The target is protein GrpE from Candidatus Berkelbacteria.

Target sequence: MKKIVKKKVKKSSKIAELTNLVKIKQAELINLQNRFEAQKKSLFLYANENLILDILPILDNFKRSTEHLPKELENDNWAKGINLIEKQLEEMLKNNGLERIIVEIGNEFDPNLHDAIEGEGEKINEIVLDGYKLNSKVIRPAKVKVN

Starting antibody Fv, with heavy (HC) and light (LC) chains each numbered sequentially: VH: EVQLQESGPSLVKPSQTLSLTCSVTGDSITKGAWSWIRKFPGNKLEYMGYINSAGKTFYHPSLKSRISITRDTSKNQHYLQLSSVTTEDTATYYCANQQFDYWGEGTLVTVSA VL: DIVLTQSPATLSVTPGDSVSLSCRASQSIKDKLHWYQQKSHESPRLLIKYADELESGIPSRFSGSGSGTDFTLSINSVETEDFGMYFCQQWKKRRLTFGGGTKLEIK

Predicted starting complex, target first:
Amino acid sequence: MKKIVKKKVKKSSKIAELTNLVKIKQAELINLQNRFEAQKKSLFLYANENLILDILPILDNFKRSTEHLPKELENDNWAKGINLIEKQLEEMLKNNGLERIIVEIGNEFDPNLHDAIEGEGEKINEIVLDGYKLNSKVIRPAKVKVN
Amino acid sequence: EVQLQESGPSLVKPSQTLSLTCSVTGDSITKGAWSWIRKFPGNKLEYMGYINSAGKTFYHPSLKSRISITRDTSKNQHYLQLSSVTTEDTATYYCANQQFDYWGEGTLVTVSA
Amino acid sequence: DIVLTQSPATLSVTPGDSVSLSCRASQSIKDKLHWYQQKSHESPRLLIKYADELESGIPSRFSGSGSGTDFTLSINSVETEDFGMYFCQQWKKRRLTFGGGTKLEIK
Repeated sequence: MKKIVKKKVKKSSKIAELTNLVKIKQAELINLQNRFEAQKKSLFLYANENLILDILPILDNFKRSTEHLPKELENDNWAKGINLIEKQLEEMLKNNGLERIIVEIGNEFDPNLHDAIEGEGEKINEIVLDGYKLNSKVIRPAKVKVN
Repeated sequence: EVQLQESGPSLVKPSQTLSLTCSVTGDSITKGAWSWIRKFPGNKLEYMGYINSAGKTFYHPSLKSRISITRDTSKNQHYLQLSSVTTEDTATYYCANQQFDYWGEGTLVTVSA
Repeated sequence: DIVLTQSPATLSVTPGDSVSLSCRASQSIKDKLHWYQQKSHESPRLLIKYADELESGIPSRFSGSGSGTDFTLSINSVETEDFGMYFCQQWKKRRLTFGGGTKLEIK
């Protein structure tokens, strides 16, 4: 009687220990699977982020050039061609998930979207550099000056 | 994935300067702004200030005579210095990005004689 | 400074209950309010942006509402993993401030 009870208690304690270990390992597997699926989704959405970030200065330069187009060149075919190239680049980037952060003078500063490089106030008084999102992630905040 | 990690001494004597490092991986610190926040005993959170992408700082006025936030872009790190500490500066210190969707693990700093 | 007053200071509930946490601003902050969860020994976790926008990866049982001065974080059917501290934070002014927090604890 005591030998059988002692053996059952020892075996039952070991089964409980191993059962708990199995449950822990199962939870770890589920967590790993969830992390792997999240990594796969992130890789799909953001694989081109660094390339897009390297292209953005080029887009910035196009926008700066077209903003300073002399009035006597507004109907020039060469200048129109440059504007078309800029819009084609912008559209290609948009088709790859790039979205410009819309900023207007007088808008309230939003630390989620903007980087205030000058000023201590709460209202945007200048847009210095356009900001961008890639598939809803802010990859470059808009650089602004505040009042 | 952006990750932040605070490091520095866990014990500082009164009147000394508290110095902490935030190491950032997964993104360049020059692309955005980075903040320091502390949590006092009793769960009170205080925003301390930030350093923006141009390297300019904004400090909470109550701290501006004692606080310095700097960076080293080659190491992708930013730093907190708080001078003339007292026991009231005992807190858990966090670094975070400007959007507060990435936080470091936090580091407890105790100011004690 | 904009003062954020959270109430109640402590809320004791049983898992499965639905709860609402209050945050009141000392002046209008429009929708410029975020909600954070902080469990014991963890960093704050962003839950709600712009008073009512659920952050990616946060369970749909969390929701936010309000504008101006009165804001509410709601948790529909509290789960055991939800116990901890909840903070509101305003960003209407660049001098950011946090509320005093609400502790959600098991009854």

All structures and outcomes here are computed predictions, not laboratory measurements.

## Trial 1

What does HC K31R/N52D do to the starting design?

The pair is predicted to be harmful and is dropped. Originally, HC K31 grazes target L53 and P141, while HC N52 in CDR-H2 hydrogen-bonds to the backbone of target A116. The mutant cannot be placed reliably on the target, so loss of that bond is only a possible explanation.

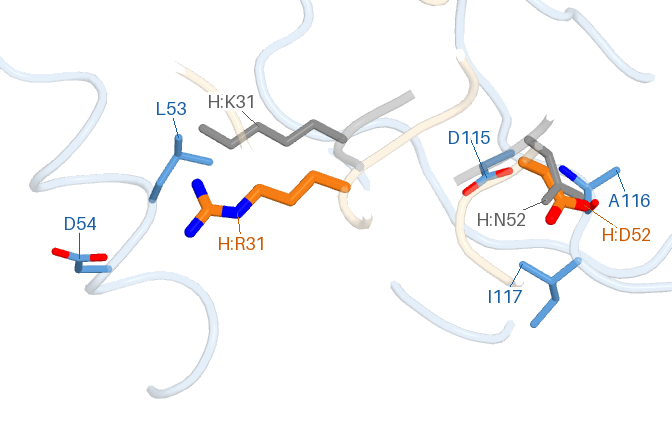
HC K31R/N52D near target L53, D115 and A116, with old side chains in gray, new ones in orange and target residues in blue. Here and below, any dashes link polar atoms that lie close in one sampled model; the discussion ignores those that don't recur across predictions.

## Trial 2

How does HC S53W/K56Y fare together with LC K32I?

It is predicted to be very harmful, so the starting design remains the current lead. HC S53 hydrogen-bonds to target D115 through both backbone and side chain, whereas the two lysines only brush the target. Tryptophan may be too bulky for the serine's place, but the mutant's pose is uncertain and no single mutation can be blamed.

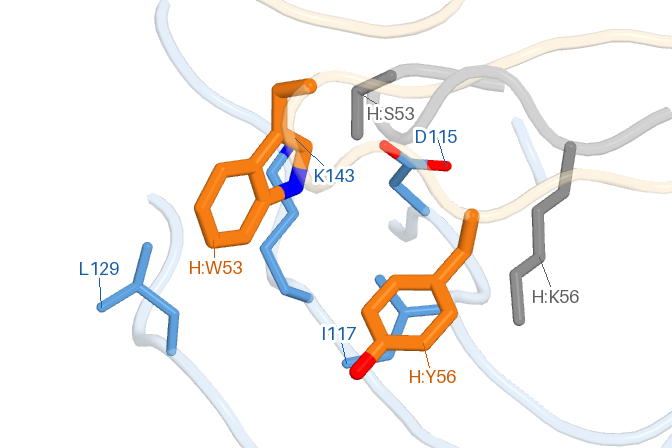
HC S53W/K56Y beside target D115, I117 and K143.

## Trial 3

What happens with HC Q98Y and LC H34K/R94Q?

This set is predicted to be harmful and is not kept. All three original residues make hydrogen bonds: HC Q98 to the backbone of target P111 and H114, LC H34 to target N112, and LC R94 to target G119 and E122. Disturbing this network is a plausible cause, though no dependable pose shows what replaces it.

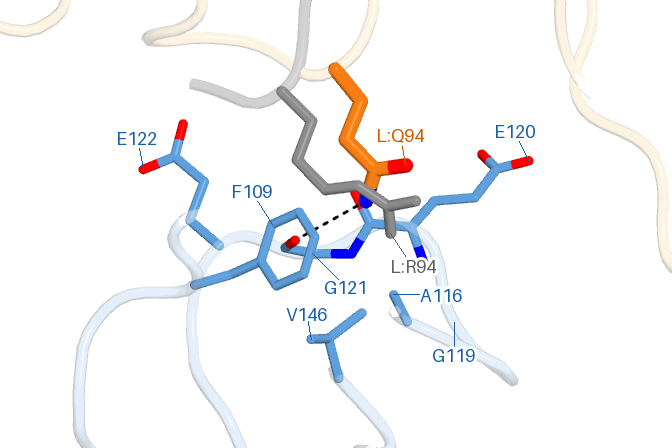
LC R94Q near target F109, G119 and E122.

## Trial 4

And HC N52D on its own?

Alone, it is also predicted to be harmful, leaving the current lead unchanged. The mutant's contacts are uncertain, but chemistry suggests a reason. Aspartate has asparagine's shape without its ability to donate a hydrogen bond to the backbone of target A116, and it brings a negative charge near target D115.

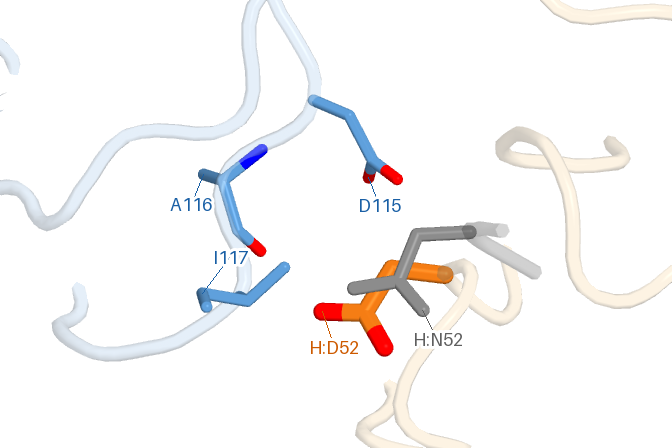
HC N52D beside target D115, A116 and I117.

## Trial 5

What comes of pairing HC N52Q with LC Y50F?

The prediction is that this pair is harmful, and it is set aside. Glutamine lengthens the side chain that bonded to target A116. Phenylalanine removes the hydroxyl from LC Y50, which hydrogen-bonds to target D110 and N112 and rests against both. Either change could upset a polar contact, but the complex is too uncertain to tell.

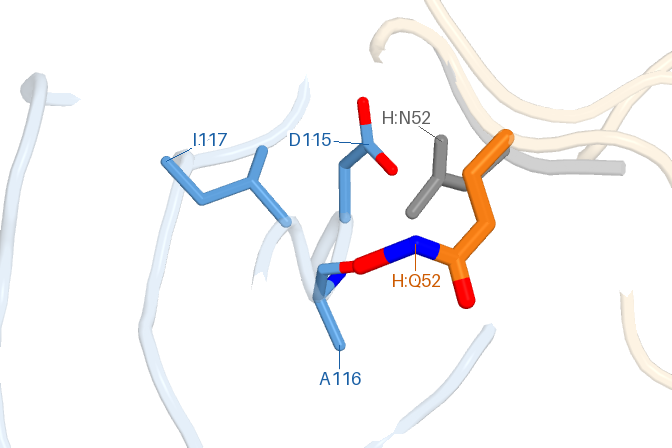
HC N52Q alongside target D115, A116 and I117.

## Trial 6

How does the design respond to LC K32R/W91N?

These mutations are predicted to be very helpful, and both enter the current lead. LC K32 in CDR-L1 only skimmed target E108, whereas arginine forms a salt bridge with target D110 and hydrogen-bonds to the backbone of target F109. In CDR-L3, LC W91 lay against target D110 and P111. Asparagine keeps the proline contact and adds hydrogen bonds to target D110 and N112.

LC H34 loses its bond to target N112, but giving this acidic loop new polar partners appears to outweigh that.

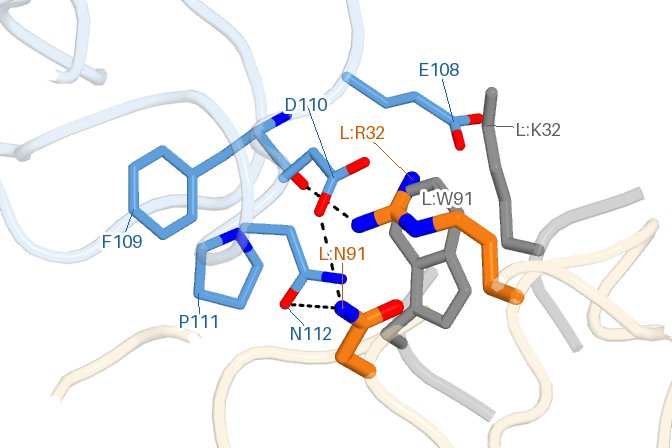
LC K32R/W91N with target E108 through N112.

## Trial 7

Does HC G32Y make a difference?

It is predicted to be harmless but brings no clear gain, so glycine stays. This CDR-H1 position trades a glancing contact with target D115 for an equally faint one with target I139. There seems to be room for a ring, although this one finds little to hold.

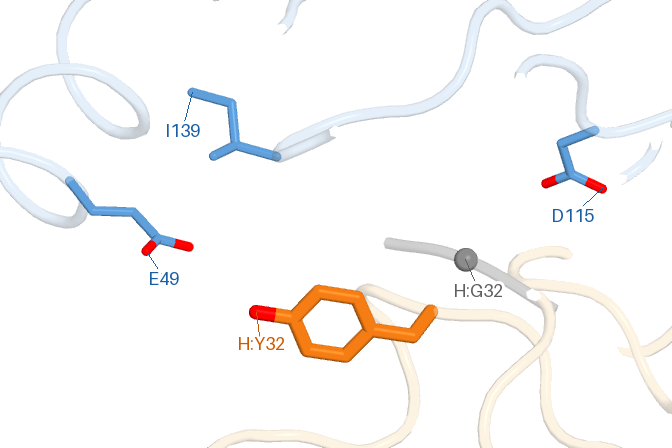
HC G32Y near target E49, D115 and I139.

## Trial 8

What about HC K31R/G32F/F100Y?

Together they are predicted to be helpful, and all three are carried forward. Where lysine hardly reached the target, HC R31 forms a salt bridge with target E49 and leans on L53, both helix residues. HC F32 covers target I139 and P141, a nonpolar surface that suits its ring. HC position 100 has no stable target contact before or after, and HC Q98 loses its packing against target P111. The CDR-H1 contacts probably explain the gain, though no mutation is isolated.

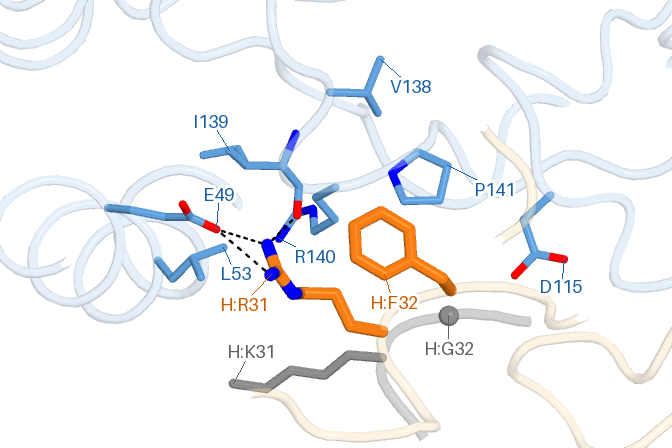
HC K31R/G32F with target E49, L53, I139 and P141.

## Trial 9

What is the effect of HC Y50R?

This mutation is predicted to be helpful and joins the current lead. The CDR-H2 tyrosine scarcely met target A116, while arginine lies against target P111 and hydrogen-bonds to its backbone. Its long, flexible side chain seems suited to reaching that carbonyl. Elsewhere, HC K56 settles against target I117 and HC Q98 against target N112.

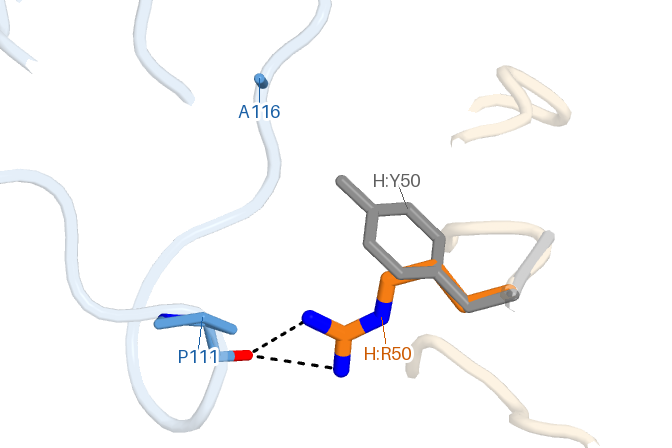
HC Y50R with target P111 and A116.

## Trial 10

Where does LC R32I leave the design?

The swap is predicted to be harmful, so arginine is retained. LC R32 has a salt bridge to target D110 and hydrogen bonds to the backbone of target E108 and F109. Isoleucine can supply neither and makes no lasting target contact, which supports a need for reach and positive charge here.

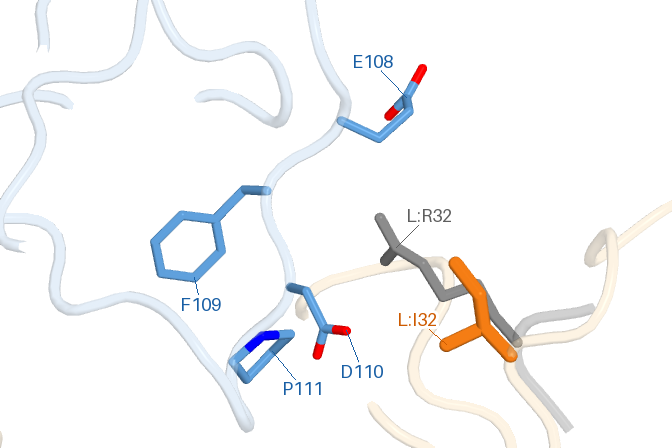
LC R32I beside target E108, F109 and D110.

## Trial 11

How does LC Y50Q/R94Y turn out?

Predicted to be very harmful, it is discarded. LC Q50 gives up the tyrosine's hydrogen bond and packing with target D110. LC Y94 sits against target F109, P111 and A116, but lacks the arginine's hydrogen bonds to target G119, G121 and E122. HC R50 also lets go of target P111. New contacts, including a salt bridge from LC K93 to target E122, apparently cannot compensate.

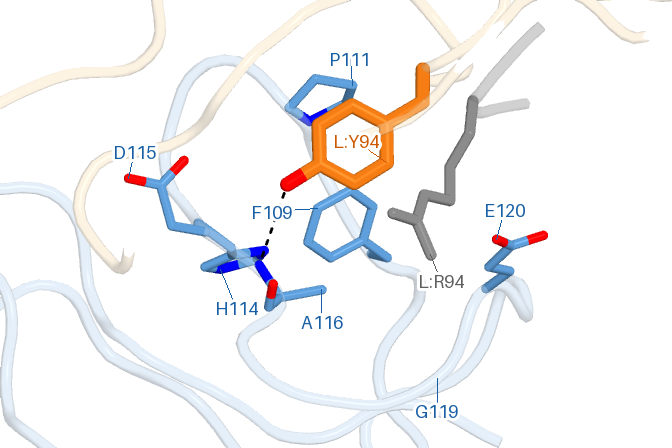
LC R94Y near target F109, P111, A116 and G119.

## Trial 12

What follows from HC S53N with LC L96F?

The combination is predicted to be very harmful, and the current lead stands. HC N53 still hydrogen-bonds to target D115 and now meets target K143, but the bond from the serine's backbone is gone. LC F96 presses on target P111, which leucine only grazed. Meanwhile, HC F32 leaves target V138 and I139, and HC R50 loses its bond to target P111. Despite some gains elsewhere, the larger side chains may shift the interface unfavorably.

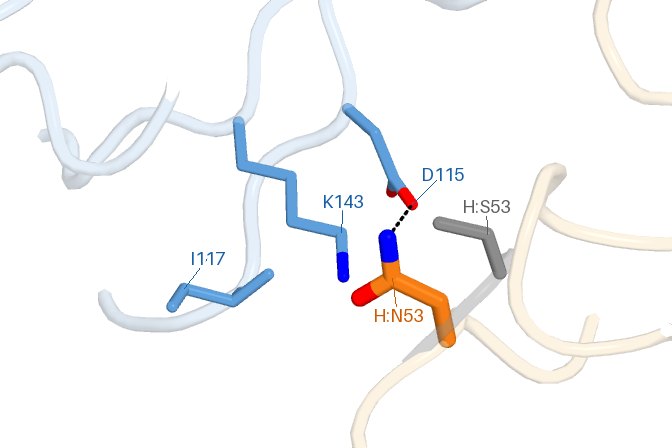
HC S53N beside target D115, I117 and K143.

## Trial 13

What if HC R31K/N52S is combined with LC R94L?

The three are predicted to be very harmful together, and none is adopted. Returning to HC K31 costs the salt bridge to target E49 and a bond to the backbone of target I139. HC S52 fails to keep the bond to target A116. LC L94 preserves the contacts with target F109 and E122, but cannot hydrogen-bond to target G119 and G121. HC R50 also parts from target P111, so the damage may be shared among several sites.

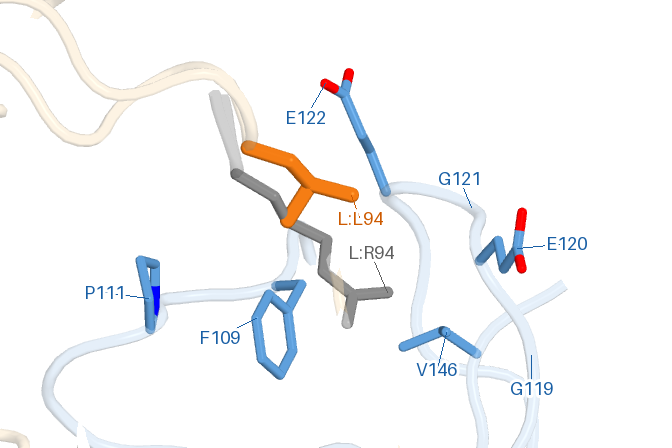
LC R94L with target F109, G119, G121 and E122.

## Trial 14

Do HC K56Y and LC L96I change anything?

They are predicted to be harmless, with no clear benefit, and are not carried forward. HC Y56 rests on target I117 as lysine did, and LC I96, like leucine, only brushes target P111. LC K30 loses its salt bridge to target E108 without an evident net cost.

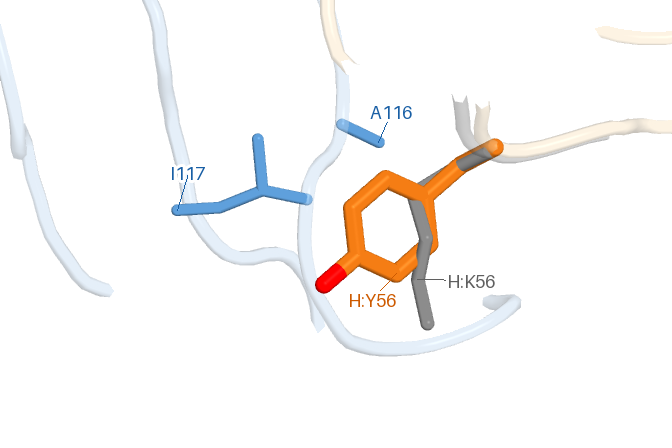
HC K56Y beside target A116 and I117.

## The resulting design

The best design overall comes from trial 9 and carries HC K31R/G32F/Y50R/F100Y and LC K32R/W91N. Its interface is modelled with confidence and is predicted to be far better than the starting one.

Final sequence: VH: EVQLQESGPSLVKPSQTLSLTCSVTGDSITRFAWSWIRKFPGNKLEYMGRINSAGKTFYHPSLKSRISITRDTSKNQHYLQLSSVTTEDTATYYCANQQYDYWGEGTLVTVSA VL: DIVLTQSPATLSVTPGDSVSLSCRASQSIKDRLHWYQQKSHESPRLLIKYADELESGIPSRFSGSGSGTDFTLSINSVETEDFGMYFCQQNKKRRLTFGGGTKLEIK

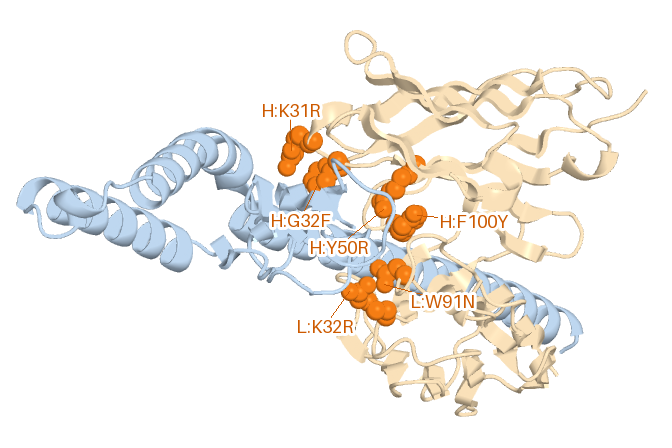
The whole final complex, with the target in pale blue, the binder in pale orange and side chains that differ from the start as orange spheres.

## What does this target want from a binder?

The predictions favor positive charges and hydrogen-bond donors that reach the target's acidic side chains and exposed backbone. LC R32, LC Y50, LC N91, HC R50 and HC Q98 engage the target loop from E108 to N112, with single mutations supporting both arginines. LC R94 holds the target loop from G119 to E122, while compact, polar HC N52 and HC S53 fit target D115 and A116. HC R31 pairs with target E49, and aromatic HC F32 covers the nonpolar patch of target V138, I139 and P141.

The predictions disfavor aspartate at HC 52 and isoleucine in place of LC R32. From combined mutations only, they also argue against enlarging HC S53 or replacing LC Y50 or LC R94. Extra packing seems a poor trade for the hydrogen bonds these residues make.